# Side-chain swaps in a nanobody against a carboxymuconolactone decarboxylase-like protein

A threonine in a short loop between two helices sits at the heart of this site, flanked by greasy side chains and acidic ones. It belongs to the target, a carboxymuconolactone decarboxylase-like domain-containing protein from Pseudomonadota. The structures and binding effects described here come from computation, and none has been measured.

Target sequence: MNSGEQTRREVMGDAFVDKAMNQSNLFTEDMQSYINEHCWGSVWQSNAINRKTRSLLTLSCLVALKAPEELKGHIRGAINNGCTLIEIKEALLHTGVYCGAPALQQAFRAANEVLTEMDLIPKDMTNHDSP

Starting nanobody (VHH): EVQLLESGGGLVQPGGSLRLSCAASGRTSGILFMAWFRQAPGKERELVSEIAADGTTGYADSVKGRFTISRDNSKNTLYLQMNSLKPEDTAVYYCNAYVKRSSDGYSYWGQGTLVTVSS

Folding the sequences together gives this model.
């Protein structure tokens, strides 16, 4: 396993990377190699700024690009890098000031979906419909 | 697996104080952060406070200045010091830990401890 793939797994999680690599085919395999080498094997290798900061910068870019599927992946990555729920909320709010309300609303919808999947925004389990 | 057990809840008058504890046991290596959530009757569970592995803390606006989160790593115990309690603080308080296993993360929850603030 090269250093780029190793770092990608450390940040994004094994389940995420396994899905991305297992869904690869002859048409898309060079894109996966590009990502592993030139993103994860490049700028993500530097200690000049820490991984928490890199994750928050990445979230900001994805909000601006209106890329909610990629944003969901990097919300998970931010948590795995040690960002907390309040840090992520504040980063999205801050970015929204510069990107506008529609981008902010899309970003919060995506974050809410993935954080619910991660059991960090649990559904109300005390509702009255329990048998 | 990680087990979380909350304690320290009870009945207290407005303006009073309580200290909640959450003992973590089991495979507690790899905790990225711990947090307190609360759920009032008829409301959704909400984040109250969090503490990251590096010691960075965060607070919901409604409790900032009144509540203090801390963690004793030697005892794997999370604390919430609650001062100047208000009736609005009445809720079941839940401990949460997010733990990284190898490269994947998992969320763990305690069973909760009831805090009632009433005259």
């Amino acid at each position: 396993m090269n250093s780029g793939e190793q770092t990608r797994r450390e940040v994004m999680g094994d389940a995420f990377v396994d899905k991305a690599m297992n869904q690869s085919n002859l048409f898309t395999e060079d894109m996966q190699s590009y990502i592993n080498e030139h993103c994860w094997g490049s700028v993500w290798q530097s200690n000049a700024i820490n991984r928490k900061t890199r994750s928050l910068l990445t979230l900001s870019c994805l909000v601006a690009l209106k890329a909610p599927e990629e944003l969901k992946g990097h919300i998970r990555g931010a948590i795995n890098n040690g960002c907390t729920l309040i840090e992520i909320k504040e980063a999205l709010l801050h970015t929204g000031v510069y990107c506008g309300a529609p981008a902010l609303q899309q970003a919060f919808r995506a974050a809410n979906e993935v954080l619910t999947e991660m059991d960090l925004i649990p559904k109300d389990m005390t509702n009255h419909d329990s048998p | 697996e990680v087990q979380l057990l909350e304690s320290g809840g009870g009945l207290v008058q407005p303006g009073g104080s309580l200290r909640l504890s959450c003992a973590a046991s089991g495979r507690t290596s790899g905790i990225l952060f711990m947090a307190w959530f609360r759920q009032a009757p008829g409301k959704e569970r909400e984040l109250v406070s969090e503490i990251a592995a590096d010691g960075t803390t965060g607070y919901a606006d409604s409790v900032k200045g009144r509540f203090t989160i801390s963690r004793d790593n030697s005892k794997n115990t999370l604390y919430l010091q609650m001062n100047s309690l208000k009736p609005e603080d009445t809720a079941v308080y839940y401990c949460n830990a997010y733990v990284k296993r190898s490269s994947d993360g998992y969320s763990y929850w305690g069973q909760g401890t009831l805090v009632t603030v009433s005259s």

Residues are numbered sequentially along each chain, with no antibody scheme. That threonine is the target's Thr84, which the binder meets with Phe33 and Glu50. Every swap is in the binder, and each variant is compared with the template, the best design so far.

## Phenylalanine 33 to tyrosine, tyrosine 98 to arginine

Is this pair of swaps neutral as far as binding goes?

Prediction: No, it is highly detrimental. In the template, Phe33 of CDR1 and Tyr98 of CDR3 both lean on the target's Ile79 and Leu120, and Tyr98 also covers Met118. The variant cannot be placed reliably on the target. A hydroxyl and a positive charge probably suit this greasy patch poorly, though their effects cannot be separated.

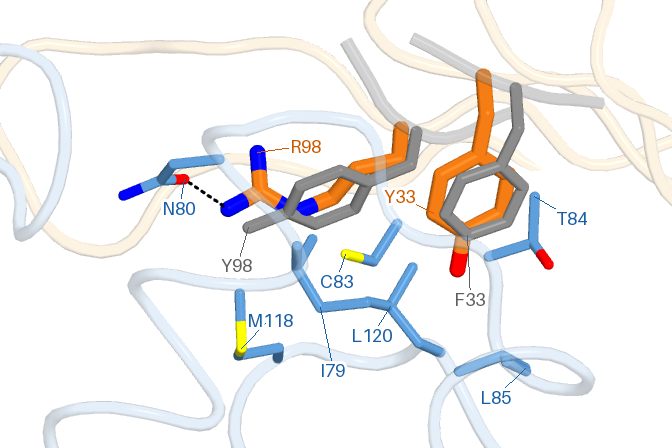
Tyrosine 98 to arginine and phenylalanine 33 to tyrosine near target Ile79, Met118 and Leu120, with old side chains gray, new ones orange and target residues blue. Each close-up shows one of several predicted models, with close polar atoms joined by dashes; some don't hold up in repeat predictions, and the text doesn't count them.

## Tyrosine 98 to aspartate, serine 103 to glycine

Is this variant worth synthesizing if the goal is tighter binding?

Prediction: No, it probably binds far worse. Again no dependable complex emerges. Aspartate puts a short, charged group where a ring covered the target's Ile79, Met118 and Leu120. Glycine removes the CDR3 side chain beside target Gly13 and may loosen the loop.

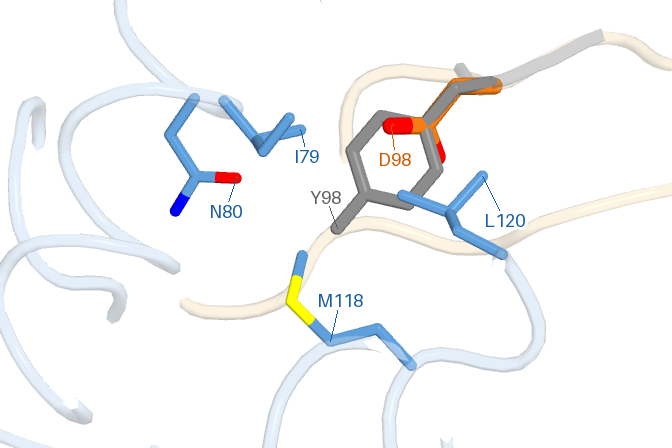
Tyrosine 98 to aspartate, laid onto the template's pose, near target Ile79, Met118 and Leu120.

## Leucine 32 to phenylalanine, tyrosine 59 to phenylalanine

Do these swaps reduce the binder's affinity for the target?

Prediction: Yes, sharply. Leu32 of CDR1 rests against the target's Asn80, and the larger ring spreads onto Asn81 and Gly82. Position 59, in CDR2, only grazes target Ile86 either way. The contacts offer no clear cause, though a rigid ring may fit this polar turn badly.

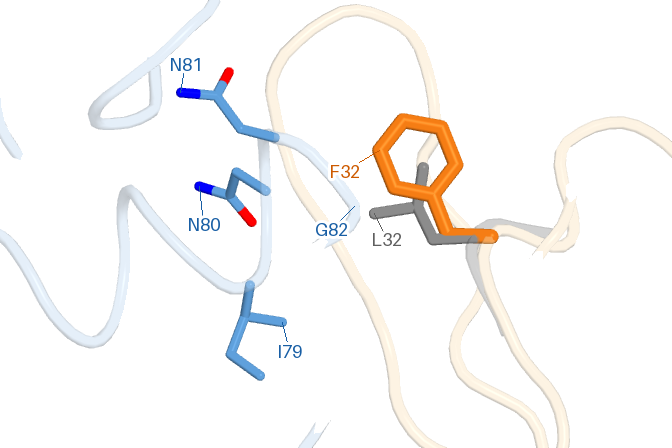
Leucine 32 to phenylalanine beside target Asn80, Asn81 and Gly82.

## Leucine 32 to isoleucine, serine 103 to threonine

Does this combination favour binding or disfavour it?

Prediction: Neither, it seems, so the template stays. Ile32 keeps the target's Asn80 and adds Gly82. Thr103 reaches beyond target Gly13 to Arg9 and hydrogen-bonds to Asp14. Meanwhile the binder's Phe33 trades target Ile79 for Leu85. The added contacts bring no evident net benefit.

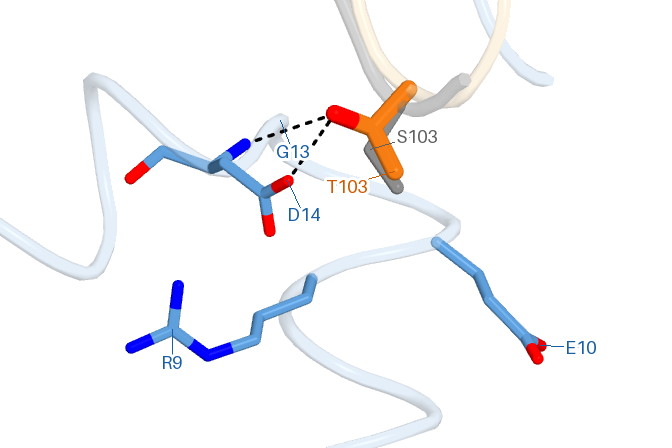
Serine 103 to threonine among target Arg9, Gly13 and Asp14.

## Serine 103 to asparagine, serine 107 to asparagine

Is this variant a gain, a loss or neutral for binding?

Prediction: Gain, and it becomes the template. Where serine touched only the target's Gly13, Asn103 also lies against Arg9 and Glu10 and hydrogen-bonds to Asp14. A neutral amide plausibly suits these mixed charges. Further along CDR3, Asn107 keeps the hydrogen bond to the backbone of target Asp119, adds one to that of Met118 and touches Leu120. Either swap could be responsible.

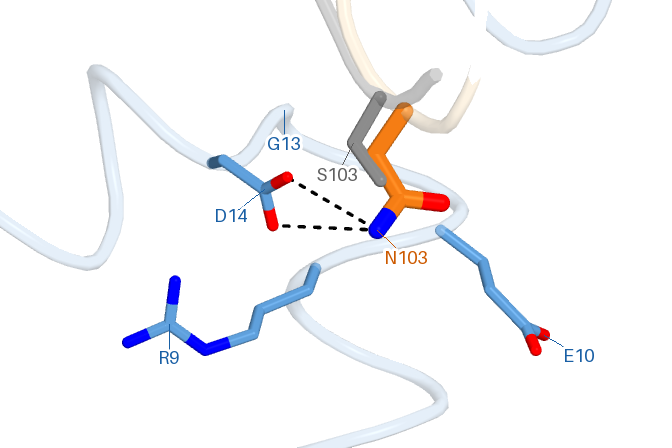
Serine 103 to asparagine among target Arg9, Glu10, Gly13 and Asp14.

## Aspartate 54 to glutamate, glycine 105 to tyrosine

Do these swaps leave binding unchanged?

Prediction: No, they are very damaging. Glu54 in CDR2 keeps the salt bridge to the target's Lys52 but lies near the like-charged Glu87. Tyr105 in CDR3 presses on target Asn80, which glycine only brushed, and bonds to the Glu10 backbone. However, the binder's Lys100 and Asp104 lose their hydrogen bonds to the Asn80 and Asp14 backbones, respectively, suggesting that the ring disturbs the loop.

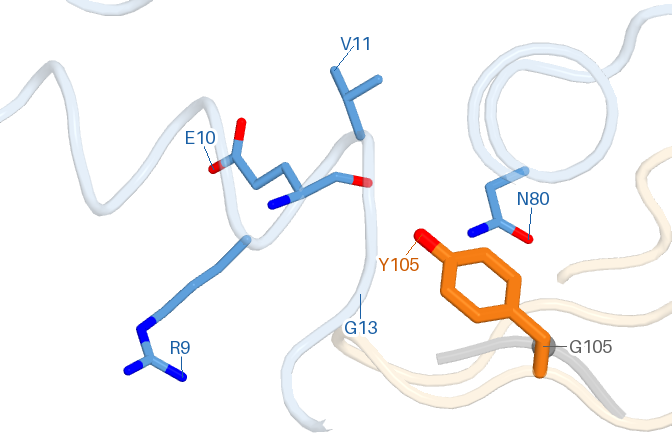
Glycine 105 to tyrosine near target Glu10 and Asn80.

## Tyrosine 98 to glycine, asparagine 107 to serine

Would this variant be worth making for tighter binding?

Prediction: No, it likely binds much more weakly. Its position on the target becomes uncertain. Ser107 merely restores the starting residue, so suspicion falls on Gly98, which has no side chain to cover the target's Ile79, Met118 and Leu120.

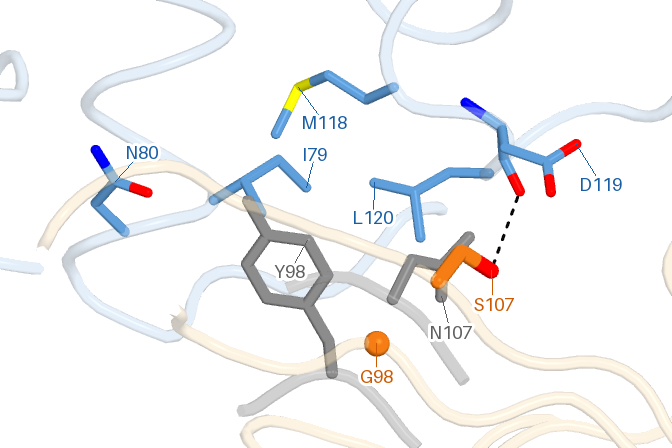
Asparagine 107 to serine and tyrosine 98 to glycine near target Ile79, Met118, Asp119 and Leu120.

## Leucine 32 to phenylalanine, serine 102 to lysine

Does this pair lower affinity?

Prediction: Yes, by a wide margin. Phe32 again extends to the target's Asn81, and the binder's Tyr98 loses touch with target Leu120. In CDR3, Ser102 skimmed target Asp14, but lysine finds no lasting partner despite its opposite charge. The ring, common to two large losses, is the likelier cause.

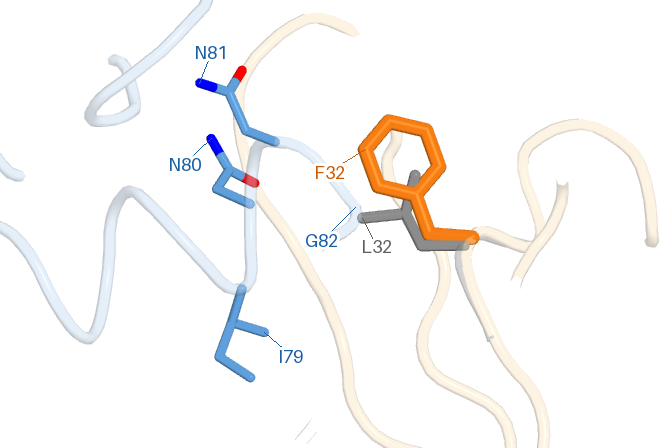
Leucine 32 to phenylalanine near target Ile79, Asn80, Asn81 and Gly82.

## Leucine 32 to alanine, phenylalanine 33 to leucine

Do these CDR1 swaps help binding or hinder it?

Prediction: Neither, apparently, and they are not kept. Ala32 gives up the target's Asn80 and Gly82, while Leu33 holds Thr84 but loses Ile79 and Leu120. A new hydrogen bond from the binder's Thr56 to target Lys52 may compensate. CDR1 seems to tolerate smaller nonpolar side chains.

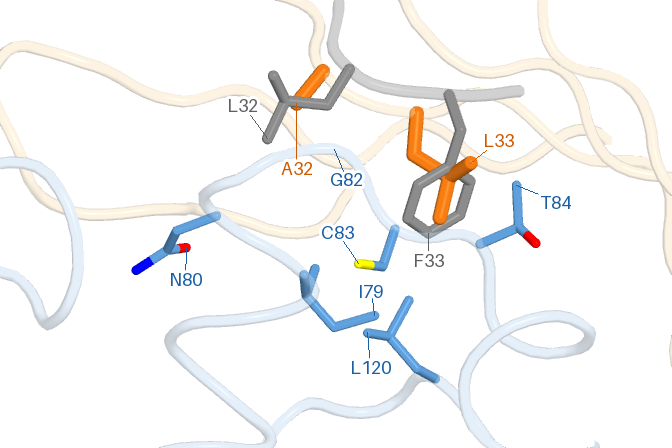
Phenylalanine 33 to leucine and leucine 32 to alanine near target Ile79, Asn80, Thr84 and Leu120.

## Phenylalanine 33 to arginine, alanine 52 to phenylalanine

How should this variant be labelled for binding: gain, loss or neutral?

Prediction: A large loss. No trustworthy binding arrangement is found. Arginine brings charge to the target's Ile79 and Leu120, while phenylalanine adds bulk in CDR2, where alanine sat lightly by target Gly82 and Thr84. Either could spoil the fit.

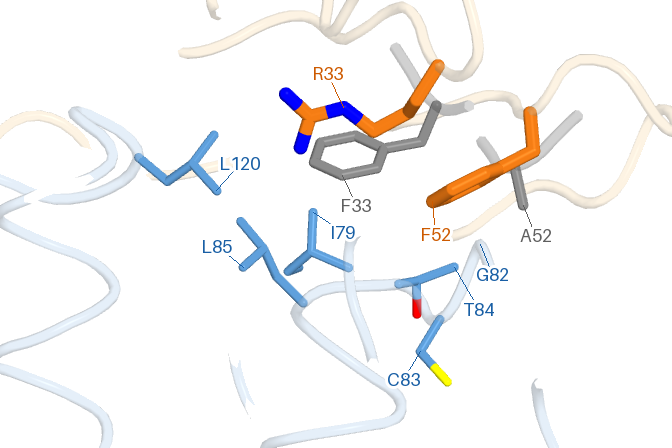
Phenylalanine 33 to arginine and alanine 52 to phenylalanine around target Ile79, Gly82, Thr84 and Leu120.

## Threonine 56 to glutamate, asparagine 103 to serine

Is this a neutral change for binding?

Prediction: No, it is detrimental. Ser103 only skims the target's Arg9, Glu10, Gly13 and Asp14, and lacks asparagine's hydrogen bond to Asp14. Glu56 in CDR2, like threonine, hardly reaches target Glu87, although it brings a like charge nearby. Both swaps may contribute.

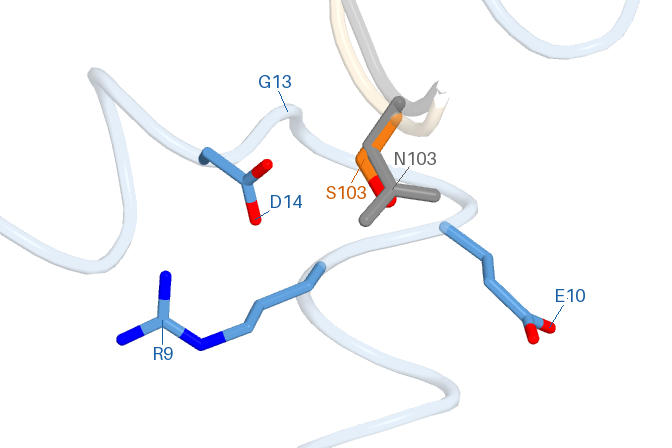
Asparagine 103 to serine beside target Arg9, Glu10, Gly13 and Asp14.

## Glutamate 50 to leucine, asparagine 103 to lysine

Does this variant merit synthesis as a tighter binder?

Prediction: No, expect far weaker binding. The complex cannot be modelled with any certainty. Glu50 in CDR2 hydrogen-bonds to the target's Thr84 and the backbone of Leu85 and Ile86, which leucine's side chain cannot do. Lys103 also replaces a compact amide with a long cation near target Arg9, so the blame may be shared.

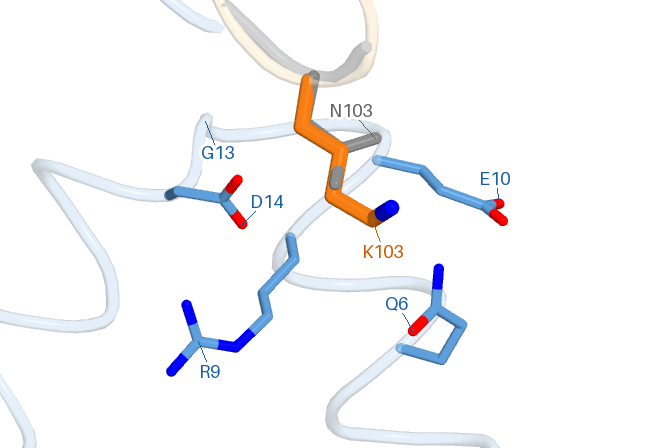
Asparagine 103 to lysine near target Arg9, Glu10 and Asp14.

## Glycine 58 to aspartate, tyrosine 59 to threonine

Do these CDR2 swaps cost the binder affinity?

Prediction: Yes, a great deal. Both original residues make only glancing contact with the target's Ile86. Thr59 does likewise, but Asp58 presses against it. A carboxylate against a hydrocarbon may be costly, as may losing glycine's backbone freedom.

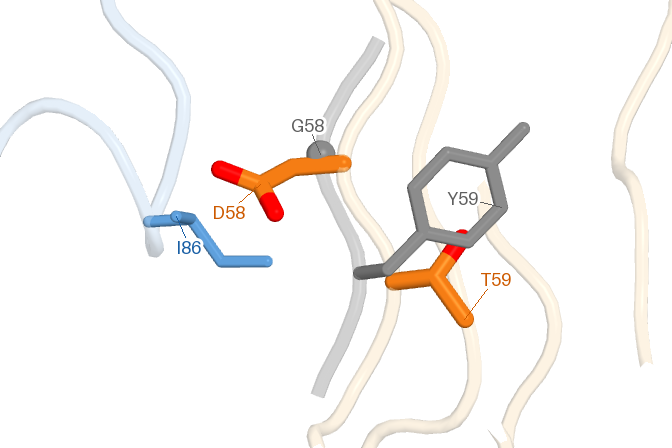
Glycine 58 to aspartate and tyrosine 59 to threonine beside target Ile86.

## Threonine 56 to histidine, asparagine 107 to valine

Is binding favoured or disfavoured by this pair?

Prediction: Favoured, and this is the new template. Val107 gives up the hydrogen bonds to the target's Met118 and Asp119 backbone but stays against Leu120, a natural partner for a nonpolar group. His56 remains at the fringe of target Glu87. The binder's Glu44 also leaves the like-charged target Asp124. The contacts do not single out a cause.

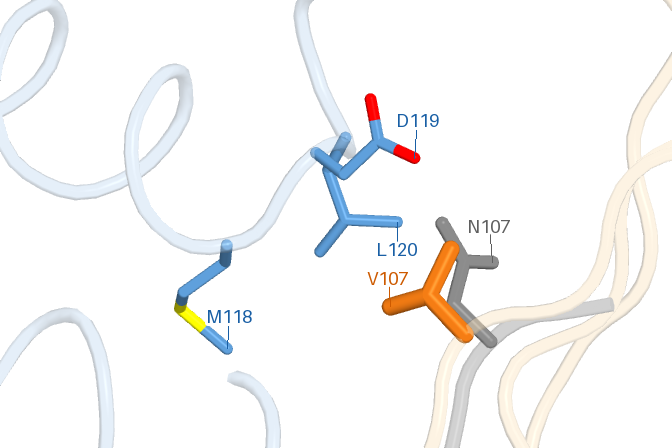
Asparagine 107 to valine near target Met118, Asp119 and Leu120.

## Leucine 32 to phenylalanine, tyrosine 98 to phenylalanine

Does this variant count as a gain, a loss or neutral for binding?

Prediction: Loss. Phe32 once more reaches the target's Asn81. Phe98 keeps target Ile79 and Asn80 but loses Met118. Unlike the other replacements at 98, it leaves a recognizable complex, which suggests the ring matters. With Phe32 present, the hydroxyl's value stays unknown.

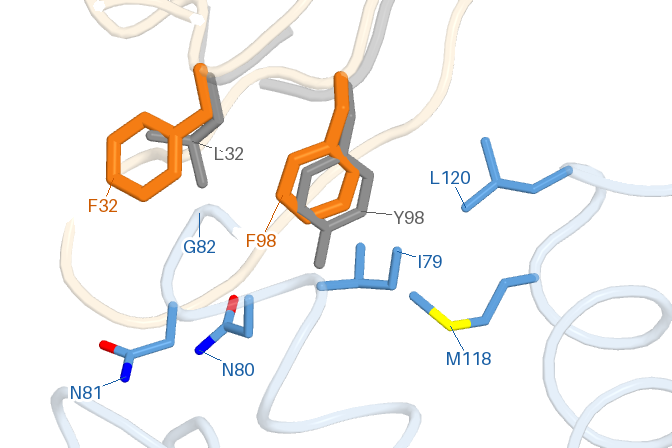
Tyrosine 98 to phenylalanine and leucine 32 to phenylalanine near target Ile79, Asn80, Asn81 and Met118.

## Asparagine 103 to serine, valine 107 to asparagine

Are these two reversions neutral for binding?

Prediction: No, they weaken it. Ser103 retains the target's Arg9 but loses Glu10 and the hydrogen bonds to Asp14 and Asn80. Asn107 regains its bonds to the target's Met118 and Asp119 backbone, while the binder's Trp109 loses its own to the Asp119 backbone. A second decline with Ser103 supports asparagine there, without isolating it.

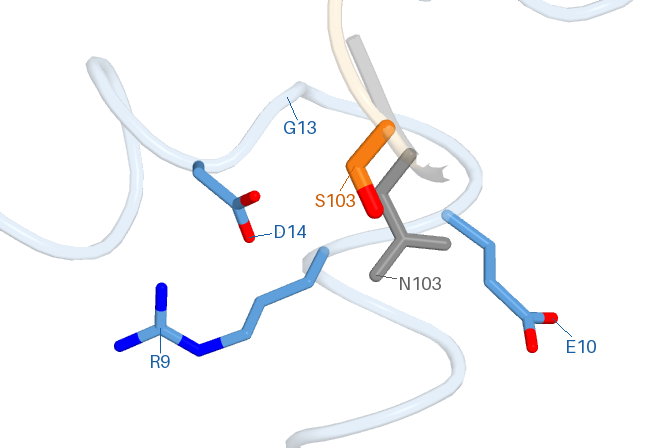
Asparagine 103 to serine facing target Arg9, Glu10 and Asp14.

## Histidine 56 to tyrosine, tyrosine 59 to serine

If tighter binding is the aim, is this variant worth synthesizing?

Prediction: Yes, likely so, and it becomes the template. Tyr56 lies against the target's Thr84 and Glu87, whereas histidine scarcely reached Glu87. Ser59, like tyrosine, only grazes target Ile86. The binder's Phe33 adds target Gly82 and Cys83, and Phe37 meets Leu85. Fuller coverage of the Thr84 loop is a plausible explanation, though both swaps may matter.

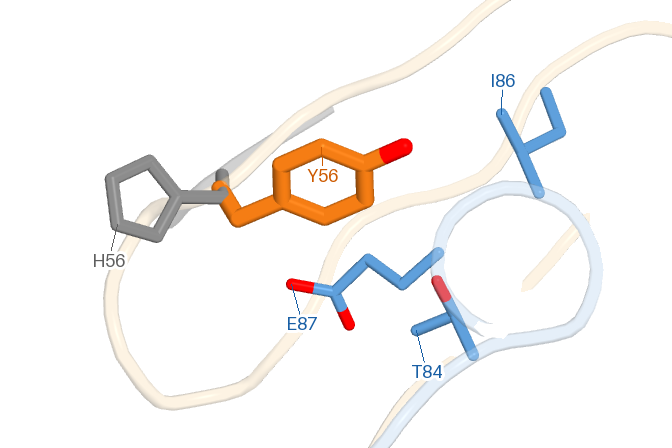
Histidine 56 to tyrosine near target Thr84, Ile86 and Glu87.

## The resulting design

This last variant is the best overall. It carries Tyr56, Ser59, Asn103 and Val107, has a confidently modelled interface, and is predicted to bind far better than the starting nanobody.

Final sequence: EVQLLESGGGLVQPGGSLRLSCAASGRTSGILFMAWFRQAPGKERELVSEIAADGYTGSADSVKGRFTISRDNSKNTLYLQMNSLKPEDTAVYYCNAYVKRSNDGYVYWGQGTLVTVSS

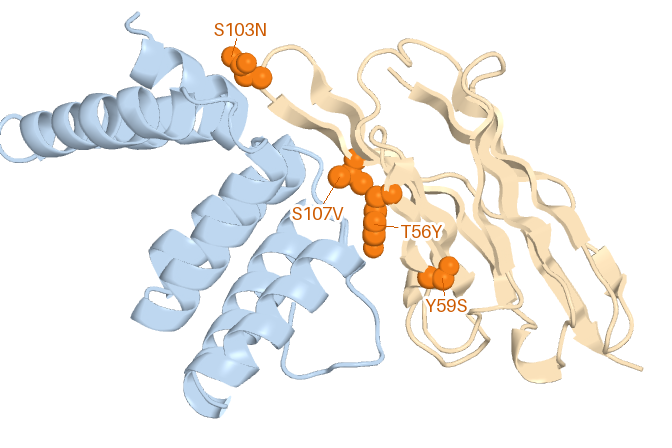
The final complex, with the target pale blue, the binder pale orange and side chains that differ from the start as orange spheres.

## What this target wants

The predictions favour nonpolar cover for the target's Ile79, Met118 and Leu120: an aromatic ring at binder position 98, phenylalanine or possibly leucine at 33, and valine at 107. Around target Thr84, they favour Glu50 for hydrogen bonds and Tyr56 alongside. At the target's Arg9, Glu10 and Asp14, they favour the neutral amide of Asn103, supported by hydrogen bonds from binder Lys100 and Asp104 to the target backbone. The binder's Asp54 pairs with target Lys52, and its Trp109 with target Asp119.

The predictions argue against charge at binder positions 33 and 98, phenylalanine at 32, a nonpolar residue at 50, and larger replacements for Ala52, Gly58 and Gly105. Because the swaps came in pairs, each preference is an inference, firmest where it recurs with different partners.